The target was an acetyltransferase from Geodermatophilaceae.

Target sequence: MEITVVDVPERGRFEIRDGERVVGLASYHVHEGVMTLPHTEIDPTMGGRGLGTQLVATVLTAARERGLHVLPYCSFIRKYLVDHPEQLDLVADADRPTFGLAPAHS

Starting minibinder: QHYLYMSAKEAMDIAKIARNRIKKEKGGDKKAIKELEKLEKKFKKMHENGDDSGLDKTKKELMKVMKKNDPEMYKHMHPQ

Modelled complex:
Amino acid sequence: MEITVVDVPERGRFEIRDGERVVGLASYHVHEGVMTLPHTEIDPTMGGRGLGTQLVATVLTAARERGLHVLPYCSFIRKYLVDHPEQLDLVADADRPTFGLAPAHS
Amino acid sequence: QHYLYMSAKEAMDIAKIARNRIKKEKGGDKKAIKELEKLEKKFKKMHENGDDSGLDKTKKELMKVMKKNDPEMYKHMHPQ
Repeated sequence: MEITVVDVPERGRFEIRDGERVVGLASYHVHEGVMTLPHTEIDPTMGGRGLGTQLVATVLTAARERGLHVLPYCSFIRKYLVDHPEQLDLVADADRPTFGLAPAHS
Repeated sequence: QHYLYMSAKEAMDIAKIARNRIKKEKGGDKKAIKELEKLEKKFKKMHENGDDSGLDKTKKELMKVMKKNDPEMYKHMHPQ
């Protein structure tokens, strides 16, 4: 199993692949410094292997490297952010209540 | 128009988010809230039945309500 995560901007998504086979994706749209993330899916035959977590981690790393904030409309990505609160600075302070995320200061 | 892909369940969740934002932050427009509640119900039924034959049309209705009532949310959901 050779897992890679590849940004495919012409399709508006990151793909997670096993060799050349697309086994999952995270769709996105970038506008005015913001990456909107409405949908994530993993091939159900590949479930339970941490591929969703690996995909989301790569997407959020890319957003950070590109200086983007994120709008995590996808519930899987919101769950990831709850589990990795060090990544919450990717969500603008004003947007955190929209997604039920912890306030920027505590 | 090219909308980001979202399943019926995801569209239902987005409609719920839009409704809560309008209720809390946009003056509580009761007509917009009722429209979003109807859209949530349509998406929920599509998801529960596994029948997405009206999904694209209902997503367009959702985007129209958001464009009118929450243009900030709309601009980030509508690919350029």

Nothing here was tested at the bench: the structures and all effects on binding are computed predictions.

The first design changed L to I at position 4, E to Y at 10 and Q to G at 80. Binder L4 had rested against target H29 and P38, E10 had hydrogen-bonded to and packed on target H39, and Q80 had grazed target H29 and H31. The modeled complex suggested that these mutations loosened binding relative to the starting sequence, which remained the incumbent. No reliable pose emerged. Replacing a carboxylate with a bulky ring may have cost the bond to H39, but the three mutations could not be separated.

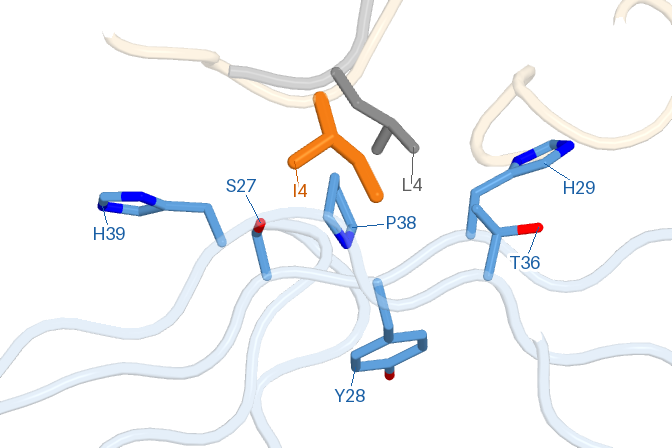
L to I at position 4, overlaid on the earlier pose near target H29 and P38, with the old side chain gray, the new one orange and target residues blue. In every panel, a dashed line is a polar contact in that particular model; the text goes by what most predictions agree on, which may be fewer bonds.

Next came L to W at position 4 and P to L at 79. The binder's leucine had sat on target H29 and P38, and its proline had only brushed H29. Predicted binding deteriorated sharply versus the incumbent, and the pair was dropped. The model could not place this binder with confidence. Tryptophan may have been too large for the leucine's spot, or losing proline may have made the tail floppier.

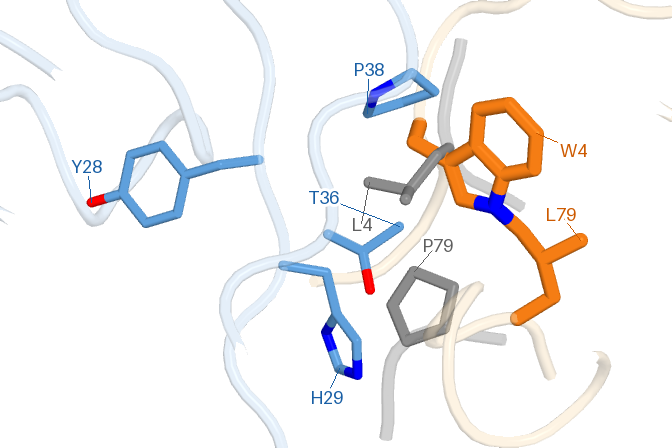
L to W at position 4 and P to L at 79, overlaid on the earlier pose beside target Y28, H29, T36 and P38.

The third design carried R to Y at position 21 and H to I at 78. R21, in the binder's first helix, had packed against target T98 and hydrogen-bonded to it, while H78 had barely reached target H29. Compared with the incumbent, this binder showed a large loss of predicted affinity and was set aside. Its pose was uncertain. I would suspect position 21, since a stiff tyrosine cannot easily copy arginine's flexible reach, though neither mutation was tried alone.

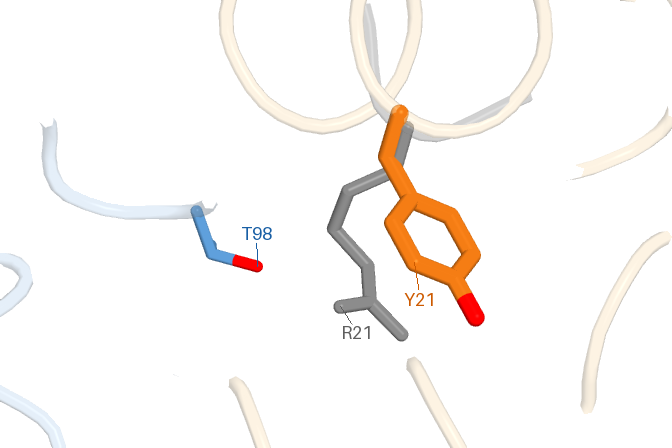
R to Y at position 21, overlaid on the earlier pose next to target T98.

Another design combined K to R at position 24, E to Q at 25 and P to D at 79. Binder K24 had skimmed target P97, E25 had no lasting partner, and P79 had lightly touched target H29. On a quick pass, the set seemed to hurt predicted binding, so the incumbent stayed. There was no dependable pose, and such marginal contacts explained little, although this was another loss involving removal of P79.

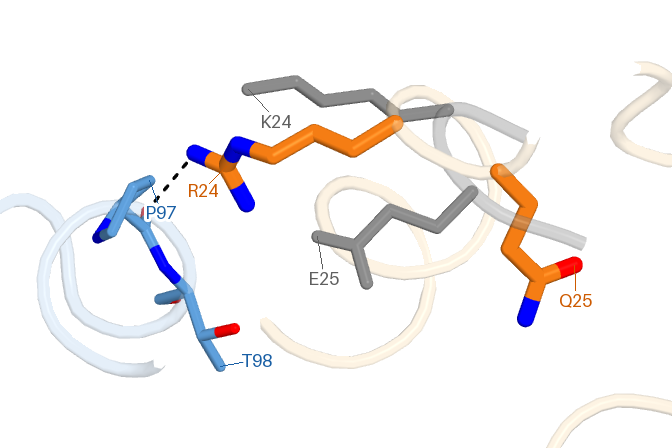
K to R at position 24 and E to Q at 25, near target P97 and T98.

Then came a single mutation, E to D at position 10, where the glutamate in the binder's first helix had packed and hydrogen-bonded against target H39. The aspartate form was predicted to grip the target much more tightly and became the incumbent. D10 made the same kinds of contact with H39. Aspartate is one methylene shorter and has fewer ways to rotate, so it plausibly held its carboxylate at a better distance, with less freedom to give up on binding.

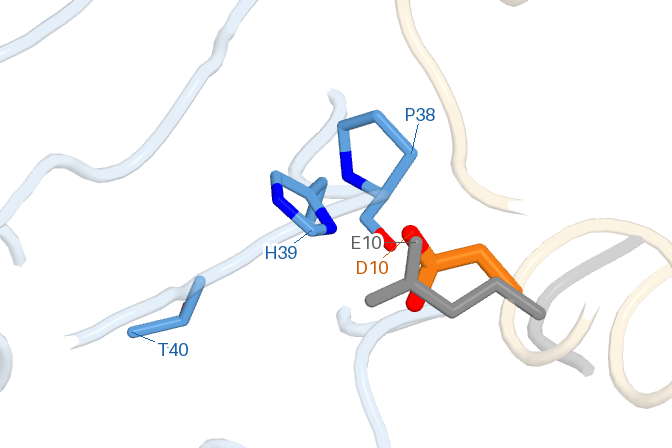
E to D at position 10, with target P38, H39 and T40.

On that background, the next design changed M to F at position 6, K to E at 67 and H to Y at 76. Binder M6 had grazed target P38 and H39, and K67 had no steady contact. H76, in the fourth helix, had lain against target H31, V34 and L71, with a backbone hydrogen bond to T36. The modeled complex suggested tighter binding than the incumbent's, and all three mutations were carried forward.

Binder F6 now packed on target P38, Y76 kept the histidine's partners, and E67 stayed clear of the target. Elsewhere, binder L4 picked up target S27, and binder M73 moved from target Y73 to L71. Aromatic rings pack well on proline, and tyrosine offers a broader face to a partly nonpolar patch, so either could have helped.

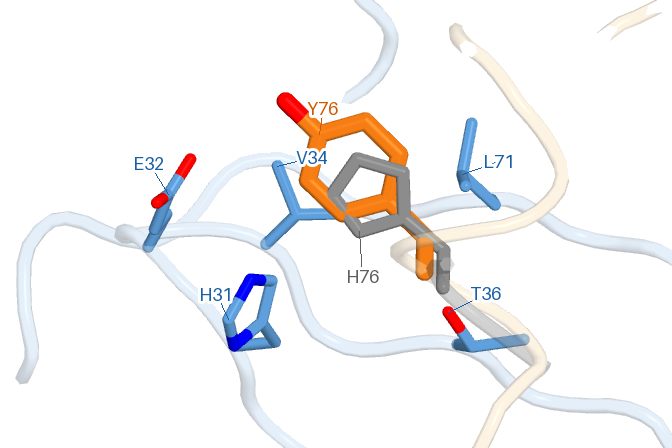
H to Y at position 76, among target H31, E32, V34, T36 and L71.

The following design changed D back to E at position 10, where the binder's aspartate had been packed and hydrogen-bonded against target H39. Predicted binding fell far below the incumbent's, and D10 was retained. No convincing pose was found. With the charge unchanged and the swap now isolated in both directions, side-chain length looked like the deciding property.

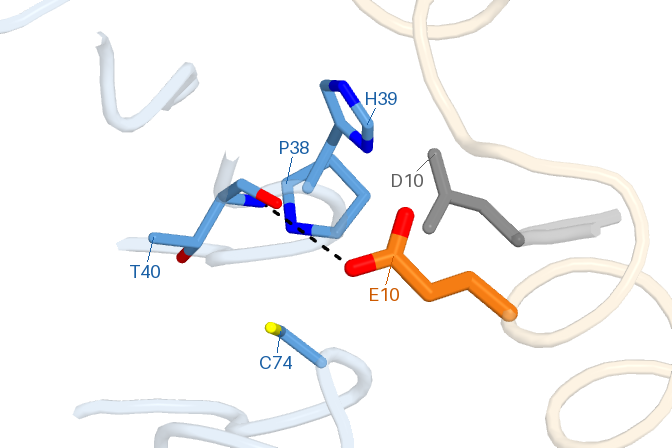
D to E at position 10, with target P38, H39, T40 and C74.

Next were L to V at position 4, K to T at 75 and H to D at 78. Binder L4 had spread across target S27, Y28, H29, T36 and P38. K75 had packed on target H31 and formed a salt bridge with E32, while H78 had brushed target H29. Against the incumbent, this binder showed a loss of predicted affinity and was discarded. V4 no longer reached S27 or T36, T75 kept H31 but lost the salt bridge, and D78 still only grazed H29. Reduced packing and the missing charge pair were both reasonable explanations.

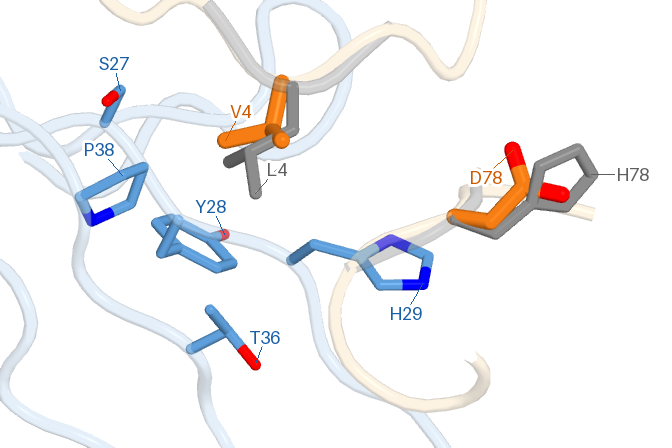
L to V at position 4 and H to D at 78, beside target S27, Y28, H29, T36 and P38.

Another design took Q to K at position 1, I to L at 17 and Y to S at 76. Binder Q1 had no stable partner, I17 had leaned on target Y73 and F99, and Y76 had covered target H31, V34 and L71 while its backbone bonded to T36. At first look, the combination seemed to hurt predicted binding badly, and it was not kept.

K1 remained free, and L17 kept the isoleucine's partners. S76 held the backbone bond and added a hydrogen bond to target Y73, but lost the ring's packing. The binder's K75 salt bridge and its L4 contact with target S27 also went, and binder M73 returned from target L71 to Y73. Most likely, a small polar side chain could not make up for the uncovered surface.

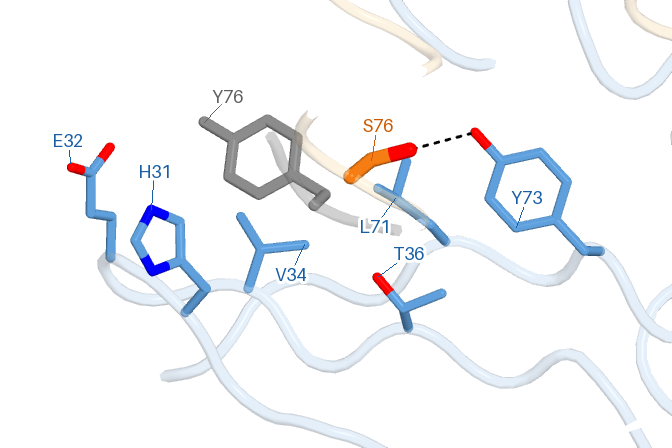
Y to S at position 76, with target H31, E32, V34, T36, L71 and Y73.

K to P at position 26 altered a binder loop residue that had made no steady target contact. The proline form was predicted to hold the target far less tightly than the incumbent and was rejected. P26 made no contact either, but binder L4 lost target S27 and binder M73 gained target Y73. Those shifts hardly explained so large a drop. Proline restricts the backbone and lacks an amide hydrogen, so it may have strained the turn after the first helix.

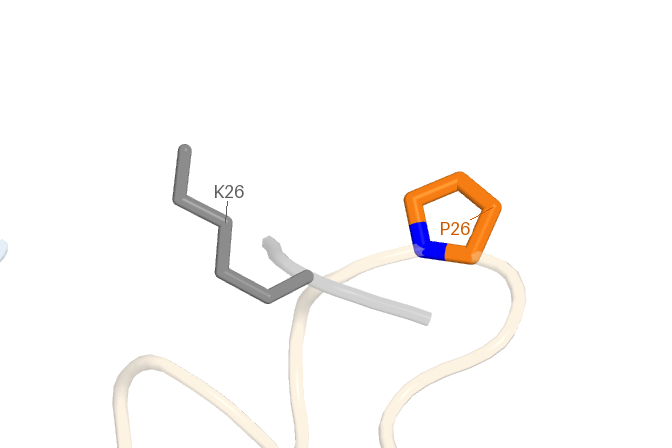
K to P at position 26, with the old binder overlaid on the new pose and no target residue near enough to draw.

The next design paired I to W at position 14 with E to Q at 25. Binder I14 had packed against target Y73, and E25 had just reached target T98. The modeling suggested much looser binding than the incumbent's, so neither was adopted. The pose was unreliable. An indole could have crowded Y73, but E to Q at 25 had also appeared in an earlier losing design and could not be cleared.

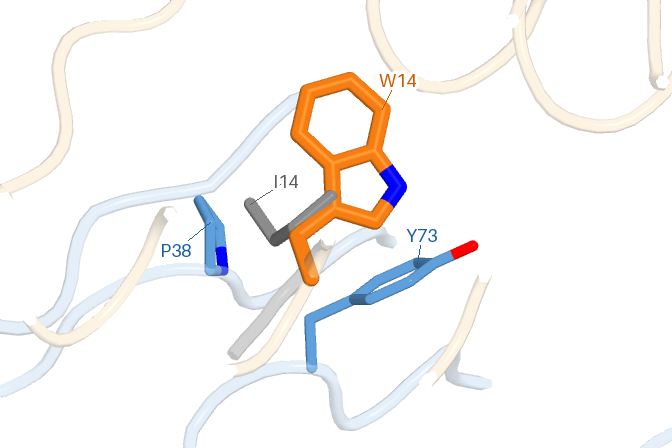
I to W at position 14, near target P38 and Y73.

Then came Y to T at position 5 and R to Q at 21. Binder Y5 had packed on target H39 and made a backbone hydrogen bond to S27, while R21 had hydrogen-bonded to target T98. Predicted binding deteriorated steeply, leaving the incumbent in place. The model settled on no trustworthy pose. Both replacements were shorter and may have fallen short of their partners.

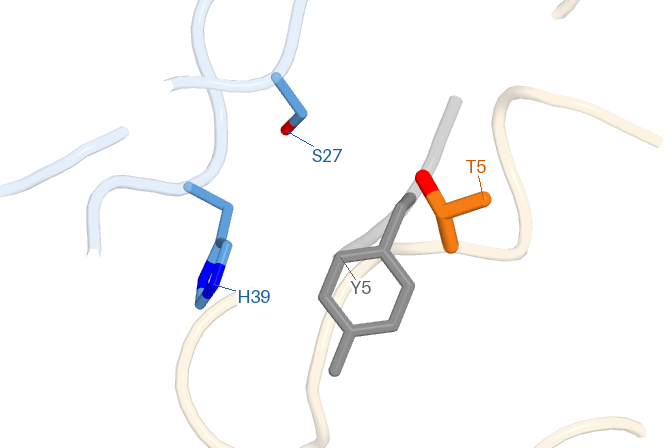
Y to T at position 5, overlaid on the earlier pose by target S27 and H39.

Y to R at position 76 was tried alone, replacing the binder ring that had rested on target H31, V34 and L71 beside the backbone bond to T36. Relative to the incumbent, this binder showed a large loss of predicted affinity, and tyrosine stayed.

R76 kept V34, L71 and the backbone bond and gained a salt bridge with target D95, but lost H31. Binder K75 lost its salt bridge with target E32, and target T36 was now packed by binder M77 instead of L4. The new charge pair apparently did not compensate for the ring and the neighboring contacts it may have supported.

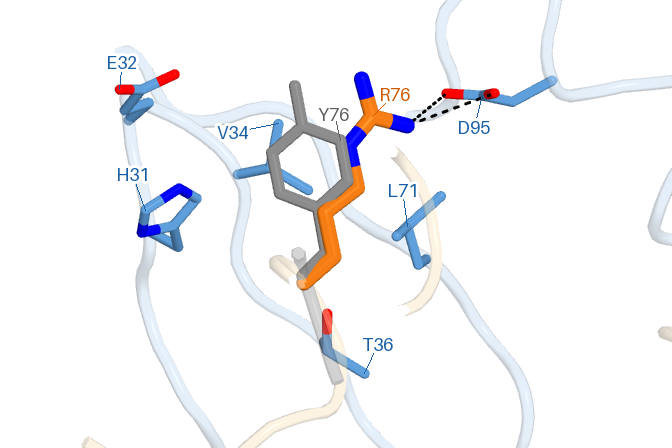
Y to R at position 76, with target H31, E32, V34, T36, L71 and D95.

The following design made S to T at position 7 and M to E at 12. Binder S7 had grazed target H39, and M12 had no regular target contact. On a quick pass, the pair seemed to help predicted binding, and it became the incumbent. T7 still only skimmed H39 and E12 had no steady partner, so the contacts did not explain the gain. A better-supported first helix was one possibility.

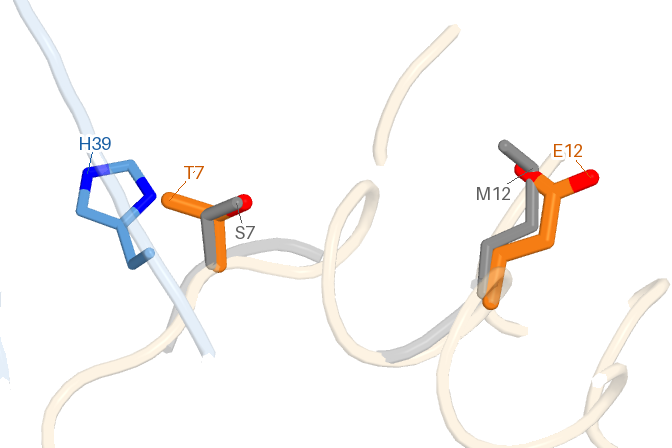
S to T at position 7 and M to E at 12, with target H39.

Next came Y to M at position 76, M to D at 77 and P to Q at 79. Binder Y76 had its packing on target H31, V34 and L71 and its backbone bond to T36. M77 had rested on target Y73, and P79 by now packed on target H29. This form was predicted to grip far less tightly than the incumbent and was dropped. It had no confident placement. Losing the ring, putting a charge against Y73 and freeing the tail could each have contributed.

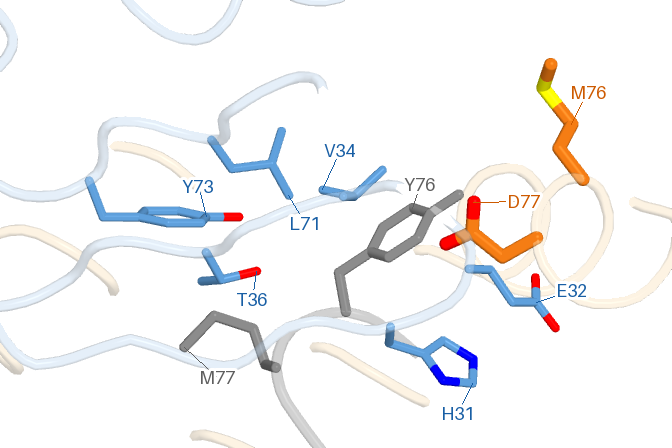
Y to M at position 76 and M to D at 77, overlaid on the earlier pose near target H31, V34, L71 and Y73.

N to E at position 49 changed a residue in the binder's second helix that had no lasting target contact. The modeled complex suggested essentially unchanged binding, and the incumbent was kept. E49 also stayed off the target, consistent with a site that could tolerate the added charge.

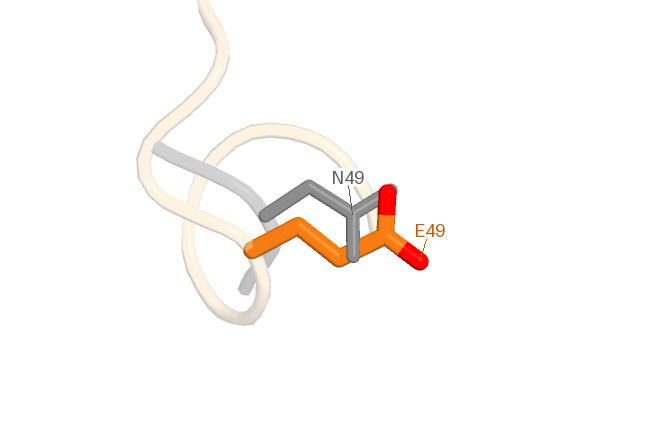
N to E at position 49, with no target residue close enough to draw.

Y to N at position 5 replaced the binder tyrosine that had packed on target H39 and bonded through its backbone to S27. Predicted binding dropped far below the incumbent's, and the mutation was rejected. N5 kept the backbone bond but lost H39, and neighboring L4 lost target Y28. As the threonine design had hinted, the ring itself probably mattered, both for covering H39 and for seating the loop.

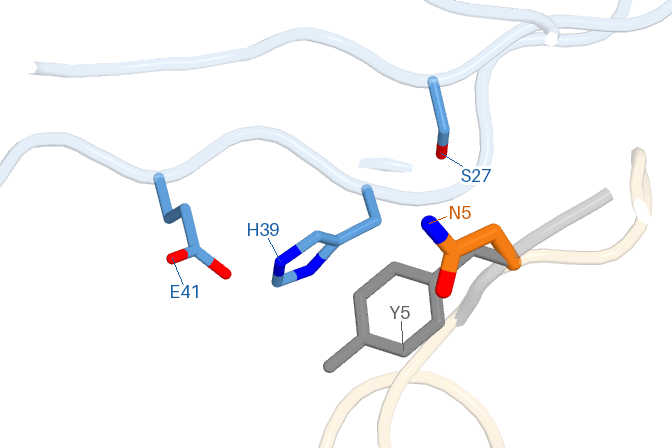
Y to N at position 5, with target S27, H39 and E41.

The best design overall therefore carried M to F at position 6, S to T at 7, E to D at 10, M to E at 12, K to E at 67 and H to Y at 76. It was predicted to bind far better than the start, with a confidently modeled interface.

Final sequence: QHYLYFTAKDAEDIAKIARNRIKKEKGGDKKAIKELEKLEKKFKKMHENGDDSGLDKTKKELMKVMEKNDPEMYKYMHPQ

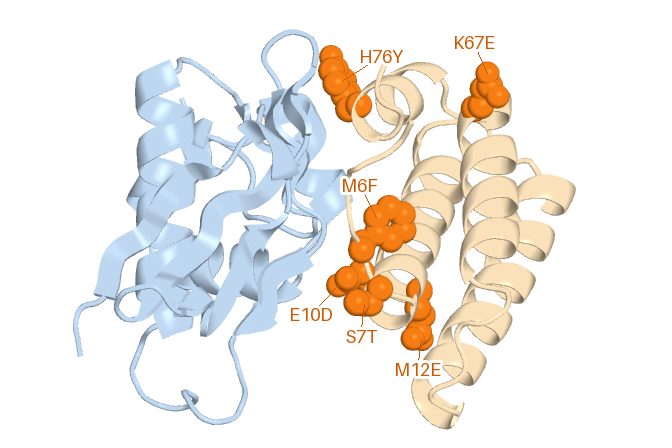
The final complex, with the target pale blue, the binder pale orange and side chains that differ from the start as orange spheres.

For this target, the predictions most clearly favored a short acid at binder position 10 and a tyrosine at 5, both against target H39, plus a tyrosine at 76 over target H31, V34 and L71. Backbone hydrogen bonds ran from binder 5 to target S27 and from binder 76 to target T36, but did not rescue designs that lost either ring.

With less certainty, since these positions changed only in combinations, the predictions favored binder L4 along target S27 to H29 and P38, F6 on P38, R21 reaching target T98, K75 paired with target E32, and P79 on target H29. Medium-sized nonpolar side chains at binder 14, 17, 73 and 77 covered the patch formed by target L71, Y73 and F99. The models argued against lengthening the acid at 10, trading the rings at 5 or 76 for polar or charged side chains, and putting proline in the loop at 26.